The target was a coiled coil domain-containing protein from Candidatus Accumulibacter aalborgensis.

Target sequence: MSTRRDEYIEKMKLQLDDVNAKMSALEAKAQEAKAGAHEKYQAEMAKLREQSQLAIAKLDELRAAGEDSWETMVAEMEKLRDAFIRSFHYFKSQI

Starting antibody Fv, numbered sequentially along each chain: VH: EVQLVESGGGLVQPGGSLRLSCAASGFDFDDYRMHWVRQAPGKGLEWVASILAFFTFTYYADSVKGRFTISADTSKNTAYLQMNSLRAEDTAVYYCARGGAVYSEDSGFDYWGQGTLVTVSS VL: DIQMTQSPSSLSASVGDRVTITCRASQSIGNYLAWYQQKPGKAPKLLIYSASSLQSGVPSRFSGSRSGTDFTLTISSLQPEDFATYYCQQTGLTFPTPLTFGQGTKVEIK

Here is the predicted structure of the unmutated complex.
């Protein structure tokens, strides 16, 4: 039985998985881009990973919420996904 | 020098199909959200579909979900709207529009094409 | 679903008048709101984004403001080229109802 909650969770999971896969590829590129800027890229990559962890943690909370409470969490879930995407593109622009 | 040029509109019978194209130039297509917005004759604006081309994230209005498919070919800087199972109420001018860059806060739809007319009539 | 309700649906005004158009969101949308101008036979033109930010190339007589879920477009001194239809739009790609437009406000010459 597919509910509106189940559809939302699956779509968000697919979106976060896609950004994380692209993040892994970007990490490999960053390690080869600039030896002299190594510390800067490590700090920016750490910020990006933190955004990923926040988004994943929020999705886990939403997944654990019941049918009567999950919609109250959607606004924050989407803010965290969008912050993750913005951090990704910022880091990508730096390398 | 940002430009958006729609094409593919025309007359089609109910139940038919049509594919619209939005050719973009003057910006990095991967960095922006792209949208289709329609306007029935004498009526207001209605959002139809959106795509974040780099991630292939797609979004649809309920009125078109399951019938329309938005896609992009980033190598051609072109977005598409495949419209199936067309109905009389889909008759409208279809605009493509550029939304905000994926790395910034919302900036509205800052560039629009000229529109392409789709007429669904038996 | 998020509904965007514009008022008035039309108004008549003279050159030099101060014009105010209101848009109400059915639930909180933060500052994710844009205003557009559309003239007959033309594509819409962005005026205001993020509730109150003026788009480049738009005259300073246009301004936007927010109070809660009520948003206002103001034209401080109406010019002949401002006779058009104006639309607000919720601009977030948020579940469940992204990118909703208001029904429009037609500004006509008195």
């Amino acid at each position: 039985m597919s509910t509106r909650r189940d559809e939302y969770i699956e779509k968000m999971k697919l979106q976060l998985d896609d950004v994380n896969a692209k993040m892994s590829a970007l990490e490999a590129k960053a390690q080869e881009a600039k030896a002299g800027a190594h510390e800067k890229y490590q700090a920016e990559m750490a910020k990006l990973r933190e955004q990923s962890q926040l988004a994943i943690a929020k999705l886990d909370e939403l997944r654990a919420a019941g049918e009567d409470s999950w919609e109250t969490m959607v606004a924050e879930m989407e803010k965290l996904r969008d912050a993750f995407i913005r951090s990704f593109h910022y880091f990508k622009s730096q390398i | 020098e940002v430009q958006l040029v729609e094409s593919g509109g025309g007359l089609v019978q109910p139940g038919g199909s049509l594919r619209l194209s939005c050719a973009a130039s003057g910006f990095d297509f991967d960095d922006y959200r792209m949208h289709w917005v329609r306007q029935a004759p004498g009526k207001g604006l209605e959002w139809v579909a959106s795509i974040l081309a780099f991630f292939t994230f797609t979004y649809y209005a309920d009125s078109v979900k399951g019938r329309f498919t938005i896609s992009a070919d980033t190598s051609k800087n072109t977005a598409y709207l495949q419209m199936n199972s067309l109905r009389a109420e889909d008759t409208a001018v279809y605009y493509c529009a550029r939304g905000g860059a994926v790395y910034s806060e919302d900036s509205g739809f800052d560039y629009w094409g000229q529109g392409t007319l789709v007429t669904v009539s038996s | 679903d998020i509904q965007m309700t514009q008022s008035p649906s039309s108004l008549s005004a003279s050159v030099g008048d101060r014009v105010t158009i209101t848009c109400r969101a059915s639930q909180s949308i933060g500052n994710y709101l844009a205003w557009y101008q559309q003239k007959p036979g033309k594509a819409p033109k962005l005026l205001i984004y993020s509730a109150s930010s003026l788009q480049s190339g738009v005259p300073s007589r246009f301004s936007g403001s927010r109070s809660g879920t009520d948003f206002t477009l103001t034209i401080s001194s109406l010019q002949p080229e401002d006779f058009a239809t104006y639309y607000c739009q919720q601009t977030g790609l948020t579940f469940p109802t992204p990118l909703t437009f208001g029904q429009g406000t037609k500004v006509e010459i008195k």

Nothing was measured at the bench: every structure and every effect on binding described here was a computed prediction.

## Mutant 1: heavy Ser107

The first mutant had arginine in place of heavy Ser107, a CDR-H3 residue with no stable contact with the target. It was predicted to bind about as well as the starting design, which remained the parent sequence. The arginine found no partner either, so its length and charge probably went unused.

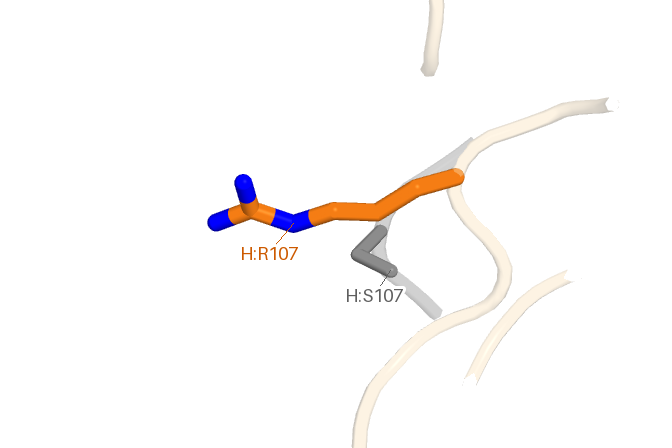
Arginine (orange) in place of heavy Ser107 (gray), with no target residue near enough to be drawn in blue. Throughout, dashed lines are the polar contacts of just the one model drawn; a bond that most other predictions lack is treated as absent in the text.

## Mutant 2: heavy Ser104

Tryptophan went in place of heavy Ser104, another CDR-H3 serine without a lasting target contact. Predicted binding was essentially unchanged, and the serine stayed. The large indole ring only grazed target Arg86, apparently burying too little surface to matter.

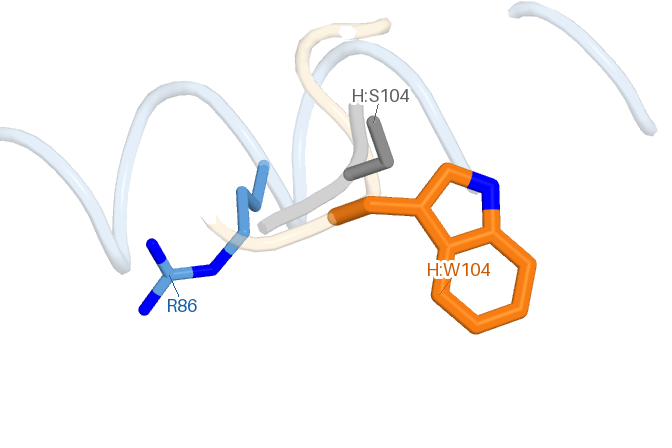
Tryptophan in place of heavy Ser104, beside target Arg86.

## Mutant 3: light Pro96

In CDR-L3, tyrosine was put in place of light Pro96, which just reached target Arg4. This mutant was predicted to bind better and became the parent sequence.

The tyrosine lay against target Arg4, Tyr8 and Val74 and hydrogen-bonded to Trp70. Elsewhere, heavy Asp30 gained a salt bridge to target Lys92, heavy Phe57 met target Arg81, and light Phe95 met target Lys11, while heavy Tyr103 left target His89. The benefit may have come from a side chain able to hydrogen-bond and cover surface, from releasing proline's constraint on the loop, or from both.

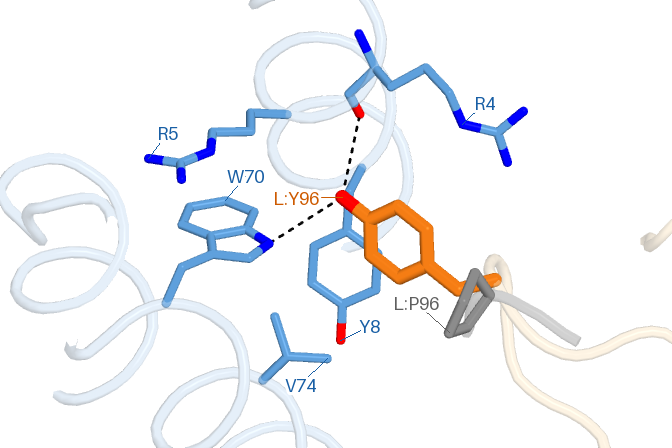
Tyrosine in place of light Pro96, with target Arg4, Arg5, Tyr8, Trp70 and Val74.

## Mutant 4: heavy Phe54

Isoleucine was tried in place of heavy Phe54 in CDR-H2. The phenylalanine rested against target Lys22, Phe88, His89 and Lys92, with a backbone hydrogen bond to Lys22. The prediction put the mutant level with the parent sequence, which was retained.

Isoleucine kept only the Lys92 contact, but heavy Phe55 and Thr56 picked up target Asp18, and heavy Tyr59 hydrogen-bonded to target Arg81. These gains may have offset the missing ring.

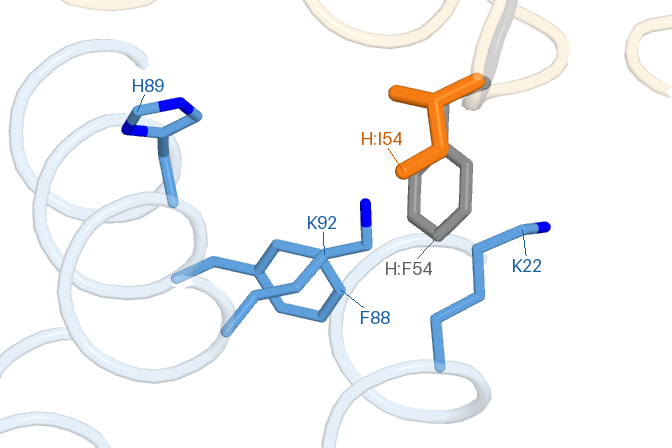
Isoleucine in place of heavy Phe54, with target Lys22, Phe88, His89 and Lys92.

## Mutant 5: heavy Phe54

Tyrosine in place of heavy Phe54 added a hydroxyl to the ring lying against target Lys22, Phe88, His89 and Lys92. It was predicted to bind neither better nor worse and was not kept. The ring held the same neighbors, although the backbone hydrogen bond was gone, suggesting that the site had room for a hydroxyl but no use for it.

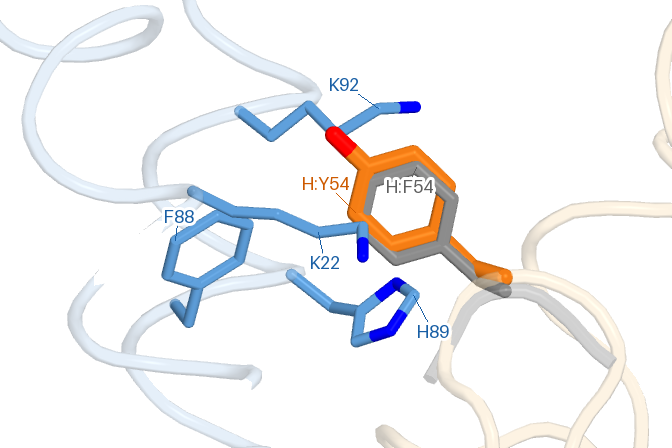
Tyrosine in place of heavy Phe54, among target Lys22, Phe88, His89 and Lys92.

## Mutant 6: heavy Tyr59

This mutant carried glycine in place of heavy Tyr59, a CDR-H2 residue hydrogen-bonded to target Gln15. It was predicted to bind worse, so the tyrosine stayed.

Glycine made no stable contact. In the same loop, heavy Phe54 lost its backbone hydrogen bond to target Lys22 and heavy Phe57 left target Arg81. Heavy Arg33 also came near the like-charged target Arg86. Exchanging a ring for flexible glycine probably unsettled CDR-H2 beyond the mutated position.

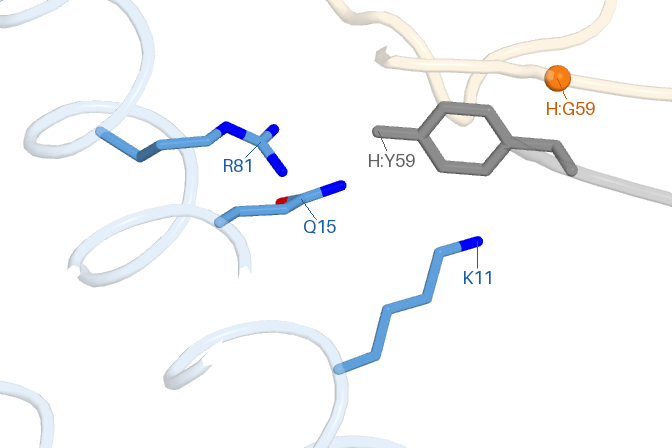
Glycine in place of heavy Tyr59, with target Lys11, Gln15 and Arg81.

## Mutant 7: heavy Phe54

Glycine in place of heavy Phe54 removed the side chain that met target Lys22, Phe88, His89 and Lys92. Worse binding was predicted, and the mutation was dropped.

Glycine only brushed Lys22, while heavy Phe55 lost target Ile85 and heavy Phe57 lost target Arg81. Since isoleucine and tyrosine had been tolerated, position 54 seemed to need a sizeable, largely nonpolar side chain, though not necessarily a ring.

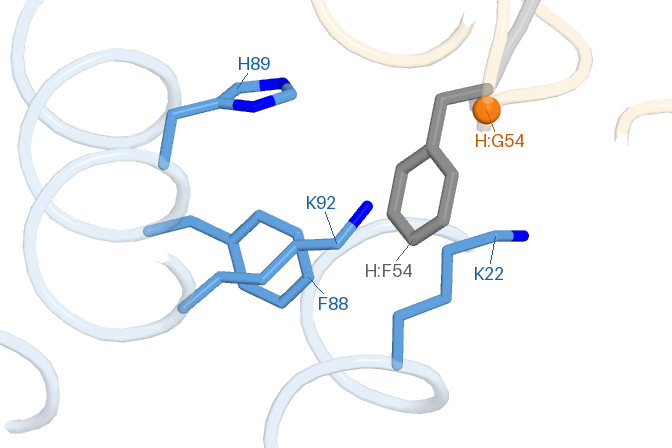
Glycine in place of heavy Phe54, facing target Lys22, Phe88, His89 and Lys92.

## Mutant 8: heavy Phe55

Next came tyrosine in place of heavy Phe55, whose ring sat among the helical target residues Val19, Lys22, Ile85, Phe88 and His89. The mutant was predicted to bind far worse and was discarded.

Tyrosine kept all those neighbors and added a hydrogen bond to His89. Heavy Asp30 lost its salt bridge and heavy Phe57 lost target Val19, but the contacts hardly explained so large a drop. One possibility was that a polar hydroxyl was costly to fit into this snug, largely hydrophobic site.

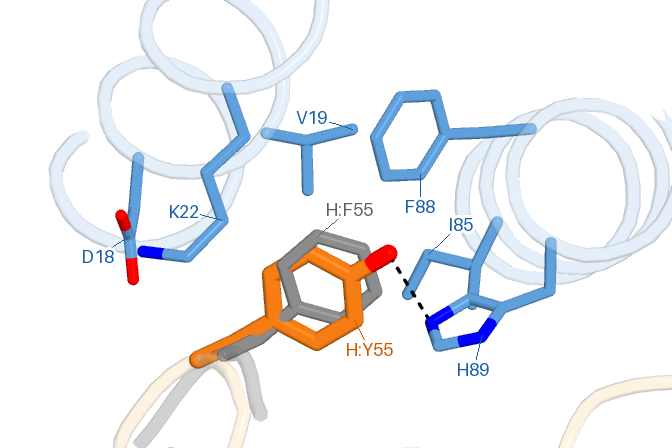
Tyrosine in place of heavy Phe55, with target Asp18, Val19, Lys22, Ile85, Phe88 and His89.

## Mutant 9: heavy Phe55

Leucine in place of heavy Phe55 offered a smaller, branched side chain where the ring had met target Val19, Lys22, Ile85, Phe88 and His89. Predicted binding was far worse, and the parent sequence stood.

The complex could not be modelled reliably, so no new contacts could be assigned. Taken with the tyrosine result, this suggested that the site depended on the size and flat, nonpolar face of phenylalanine.

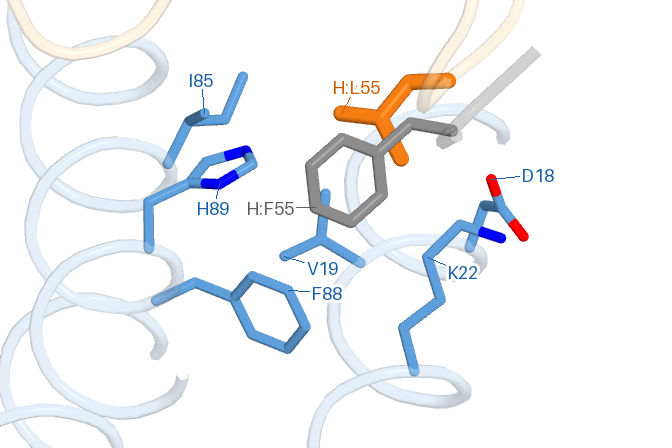
Leucine in place of heavy Phe55, with target Asp18, Val19, Lys22, Ile85, Phe88 and His89.

## Mutant 10: heavy Tyr103

Arginine was introduced in place of heavy Tyr103 in CDR-H3, which by then only skimmed target Arg86. The prediction was for better binding, and this mutant became the parent sequence.

Arginine lay along target His89 and Tyr90, and the salt bridge to target Lys92 passed from heavy Asp30 to heavy Asp31. The arginine formed no salt bridge itself, so its flexible reach toward those rings may have mattered more than its charge.

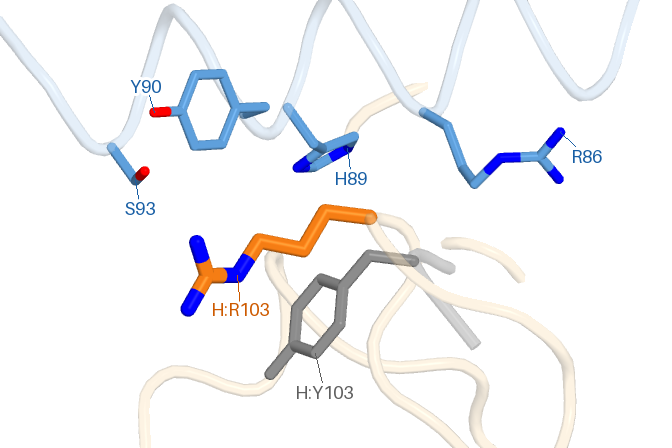
Arginine in place of heavy Tyr103, with target Arg86, His89, Tyr90 and Ser93.

## Mutant 11: heavy Leu52, heavy Tyr59 and light Tyr96

Three mutations came together: phenylalanine in place of heavy Leu52, arginine in place of heavy Tyr59, and serine in place of light Tyr96. The leucine had grazed target Ile85, and the heavy-chain tyrosine had hydrogen-bonded to target Gln15. The light-chain tyrosine had covered target Arg4, Tyr8, Trp70 and Val74. The combination was predicted to bind far worse and was not carried forward.

Heavy Phe52 met target His89, heavy Arg59 had no stable partner, and light Ser96 hydrogen-bonded to target Glu78 and Arg81. Heavy Phe57 lost target Val19. The larger residue at 52 might have crowded its loop, or arginine might have been unwelcome near target Lys11 and Arg81, but no mutation could be blamed individually.

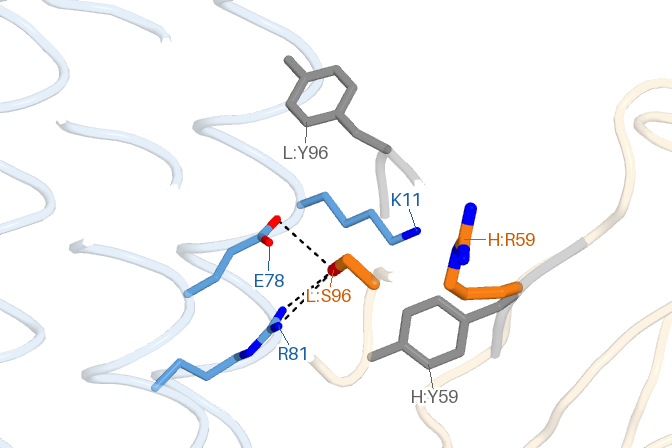
Serine in place of light Tyr96 and arginine in place of heavy Tyr59, with the old binder overlaid on the new pose beside target Lys11, Glu78 and Arg81.

## Mutant 12: light Leu93

Threonine went in place of light Leu93, a CDR-L3 residue with no persistent target contact. This mutant was predicted to bind worse, and leucine was retained.

Threonine made glancing contact with target Arg81 and Asp82. Light Thr94 came away from target Glu78, heavy Phe57 from target Arg81, and heavy Val102 from target Ile85. Leucine may therefore have helped to position the loops without itself meeting the target.

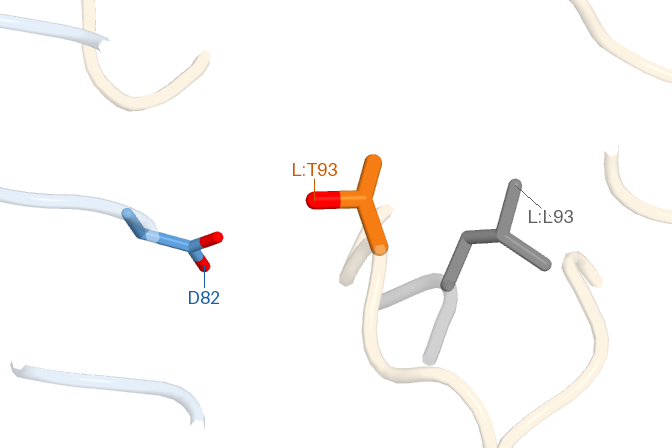
Threonine in place of light Leu93, near target Asp82.

## Mutant 13: heavy Thr56, heavy Gly108 and light Tyr96

This mutant combined serine in place of heavy Thr56, alanine in place of heavy Gly108, and serine in place of light Tyr96. The threonine had brushed target Asp18, and the glycine had no stable contact. The tyrosine had covered target Arg4, Tyr8, Trp70 and Val74, with a hydrogen bond to Trp70. The mutant was predicted to bind better, and all three mutations entered the parent sequence.

Neither new heavy-chain residue held the target. Light Ser96 hydrogen-bonded to target Glu78 and Arg81, light Thr94 also bonded to Glu78, and light Phe95 left target Tyr8. CDR-L3 thus appeared to trade an aromatic patch for a charged one suited to small hydroxyl side chains. The credit could not be divided, although the presence of light Ser96 here suggested that it had not by itself caused the drop in mutant 11.

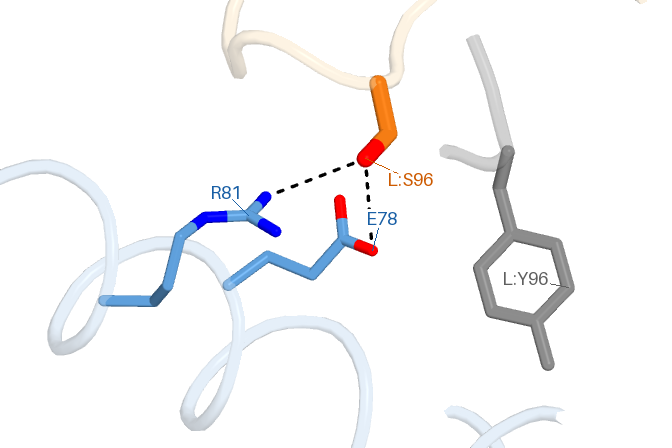
Serine in place of light Tyr96, with the old binder overlaid on the new pose beside target Glu78 and Arg81.

## Mutant 14: heavy Tyr59

Phenylalanine was put in place of heavy Tyr59, which now made only faint contact with target Gln15 and Arg81. Predicted binding held steady, and the parent sequence was kept. Phenylalanine made the same faint contacts, so the hydroxyl seemed dispensable at this stage, whereas the earlier glycine result hinted that the ring was useful.

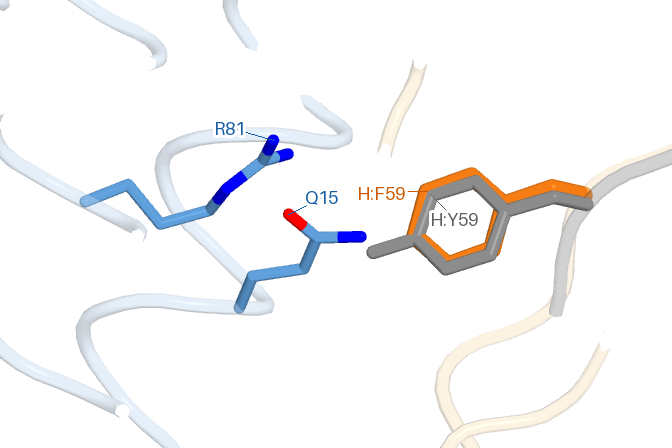
Phenylalanine in place of heavy Tyr59, with target Gln15 and Arg81.

## Mutant 15: heavy Asp30

In CDR-H1, serine went in place of heavy Asp30, which lay just within reach of target His89 and Lys92. No real change in binding was predicted, and aspartate stayed. Serine grazed the same residues. With heavy Asp31 having taken over the salt bridge, the charge at position 30 was probably spare.

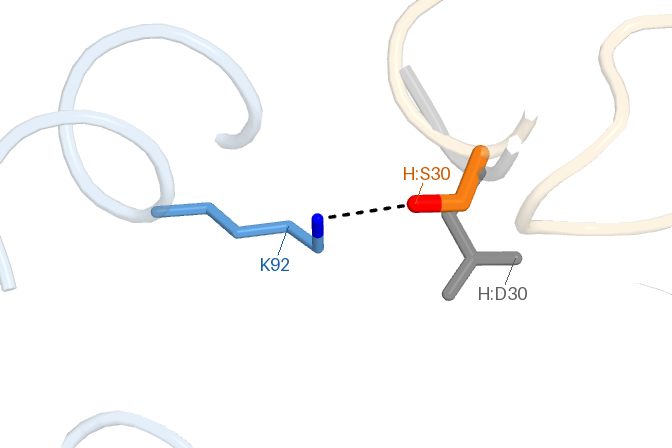
Serine in place of heavy Asp30, near target Lys92.

## Mutant 16: heavy Arg103

Glutamine was tried in place of heavy Arg103, which stretched across target His89, Tyr90 and Ser93. The mutant was predicted to bind much like the parent sequence and was not adopted. Glutamine still reached His89 and Tyr90, supporting the inference that a long, flexible polar side chain sufficed without a positive charge.

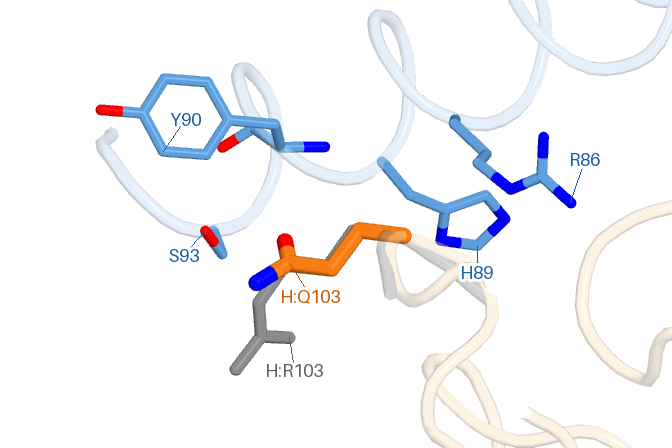
Glutamine in place of heavy Arg103, with target Arg86, His89, Tyr90 and Ser93.

## What the predictions favored

Mutant 13 was the best design overall and was predicted to bind far better than the start, with a confidently modelled interface. It carried heavy Ser56, Arg103 and Ala108, together with light Ser96.

Final sequence: VH: EVQLVESGGGLVQPGGSLRLSCAASGFDFDDYRMHWVRQAPGKGLEWVASILAFFSFTYYADSVKGRFTISADTSKNTAYLQMNSLRAEDTAVYYCARGGAVRSEDSAFDYWGQGTLVTVSS VL: DIQMTQSPSSLSASVGDRVTITCRASQSIGNYLAWYQQKPGKAPKLLIYSASSLQSGVPSRFSGSRSGTDFTLTISSLQPEDFATYYCQQTGLTFSTPLTFGQGTKVEIK

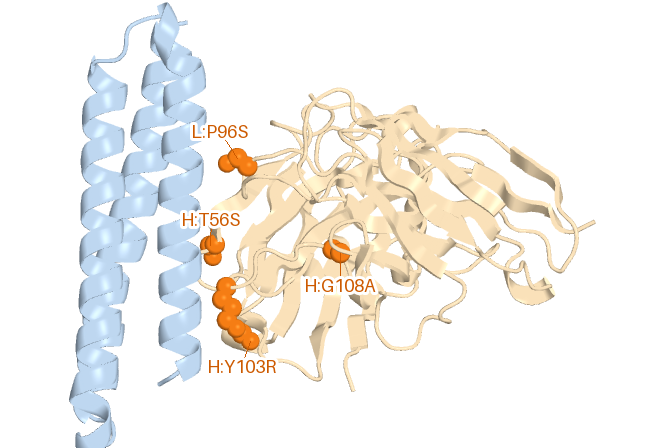
The whole final complex, with the target in pale blue, the binder in pale orange and side chains that differ from the start as orange spheres.

The predictions favored a hydrophobic CDR-H2 laid against the target's helices. Heavy Phe55, against target Val19, Lys22, Ile85 and Phe88, tolerated neither replacement tried. Heavy position 54 needed bulk but accepted phenylalanine, tyrosine or isoleucine, and heavy position 59 accepted tyrosine or phenylalanine. Heavy Phe57 and light Phe95 also made broad contact, though neither was varied.

Around this core, the predictions favored polar partners: arginine or glutamine at heavy 103 along target His89 and Tyr90, and heavy Asp31 opposite target Lys92. At light 96, tyrosine improved on proline, and serine bonded to target Glu78 and Arg81 belonged to the best combination.

The changes to avoid were tyrosine or leucine at heavy 55, glycine at heavy 54 or 59, threonine at light 93, and the combination containing heavy Phe52 and Arg59. Larger side chains at heavy 104 and 107, which scarcely reached the target or missed it altogether, brought no predicted gain.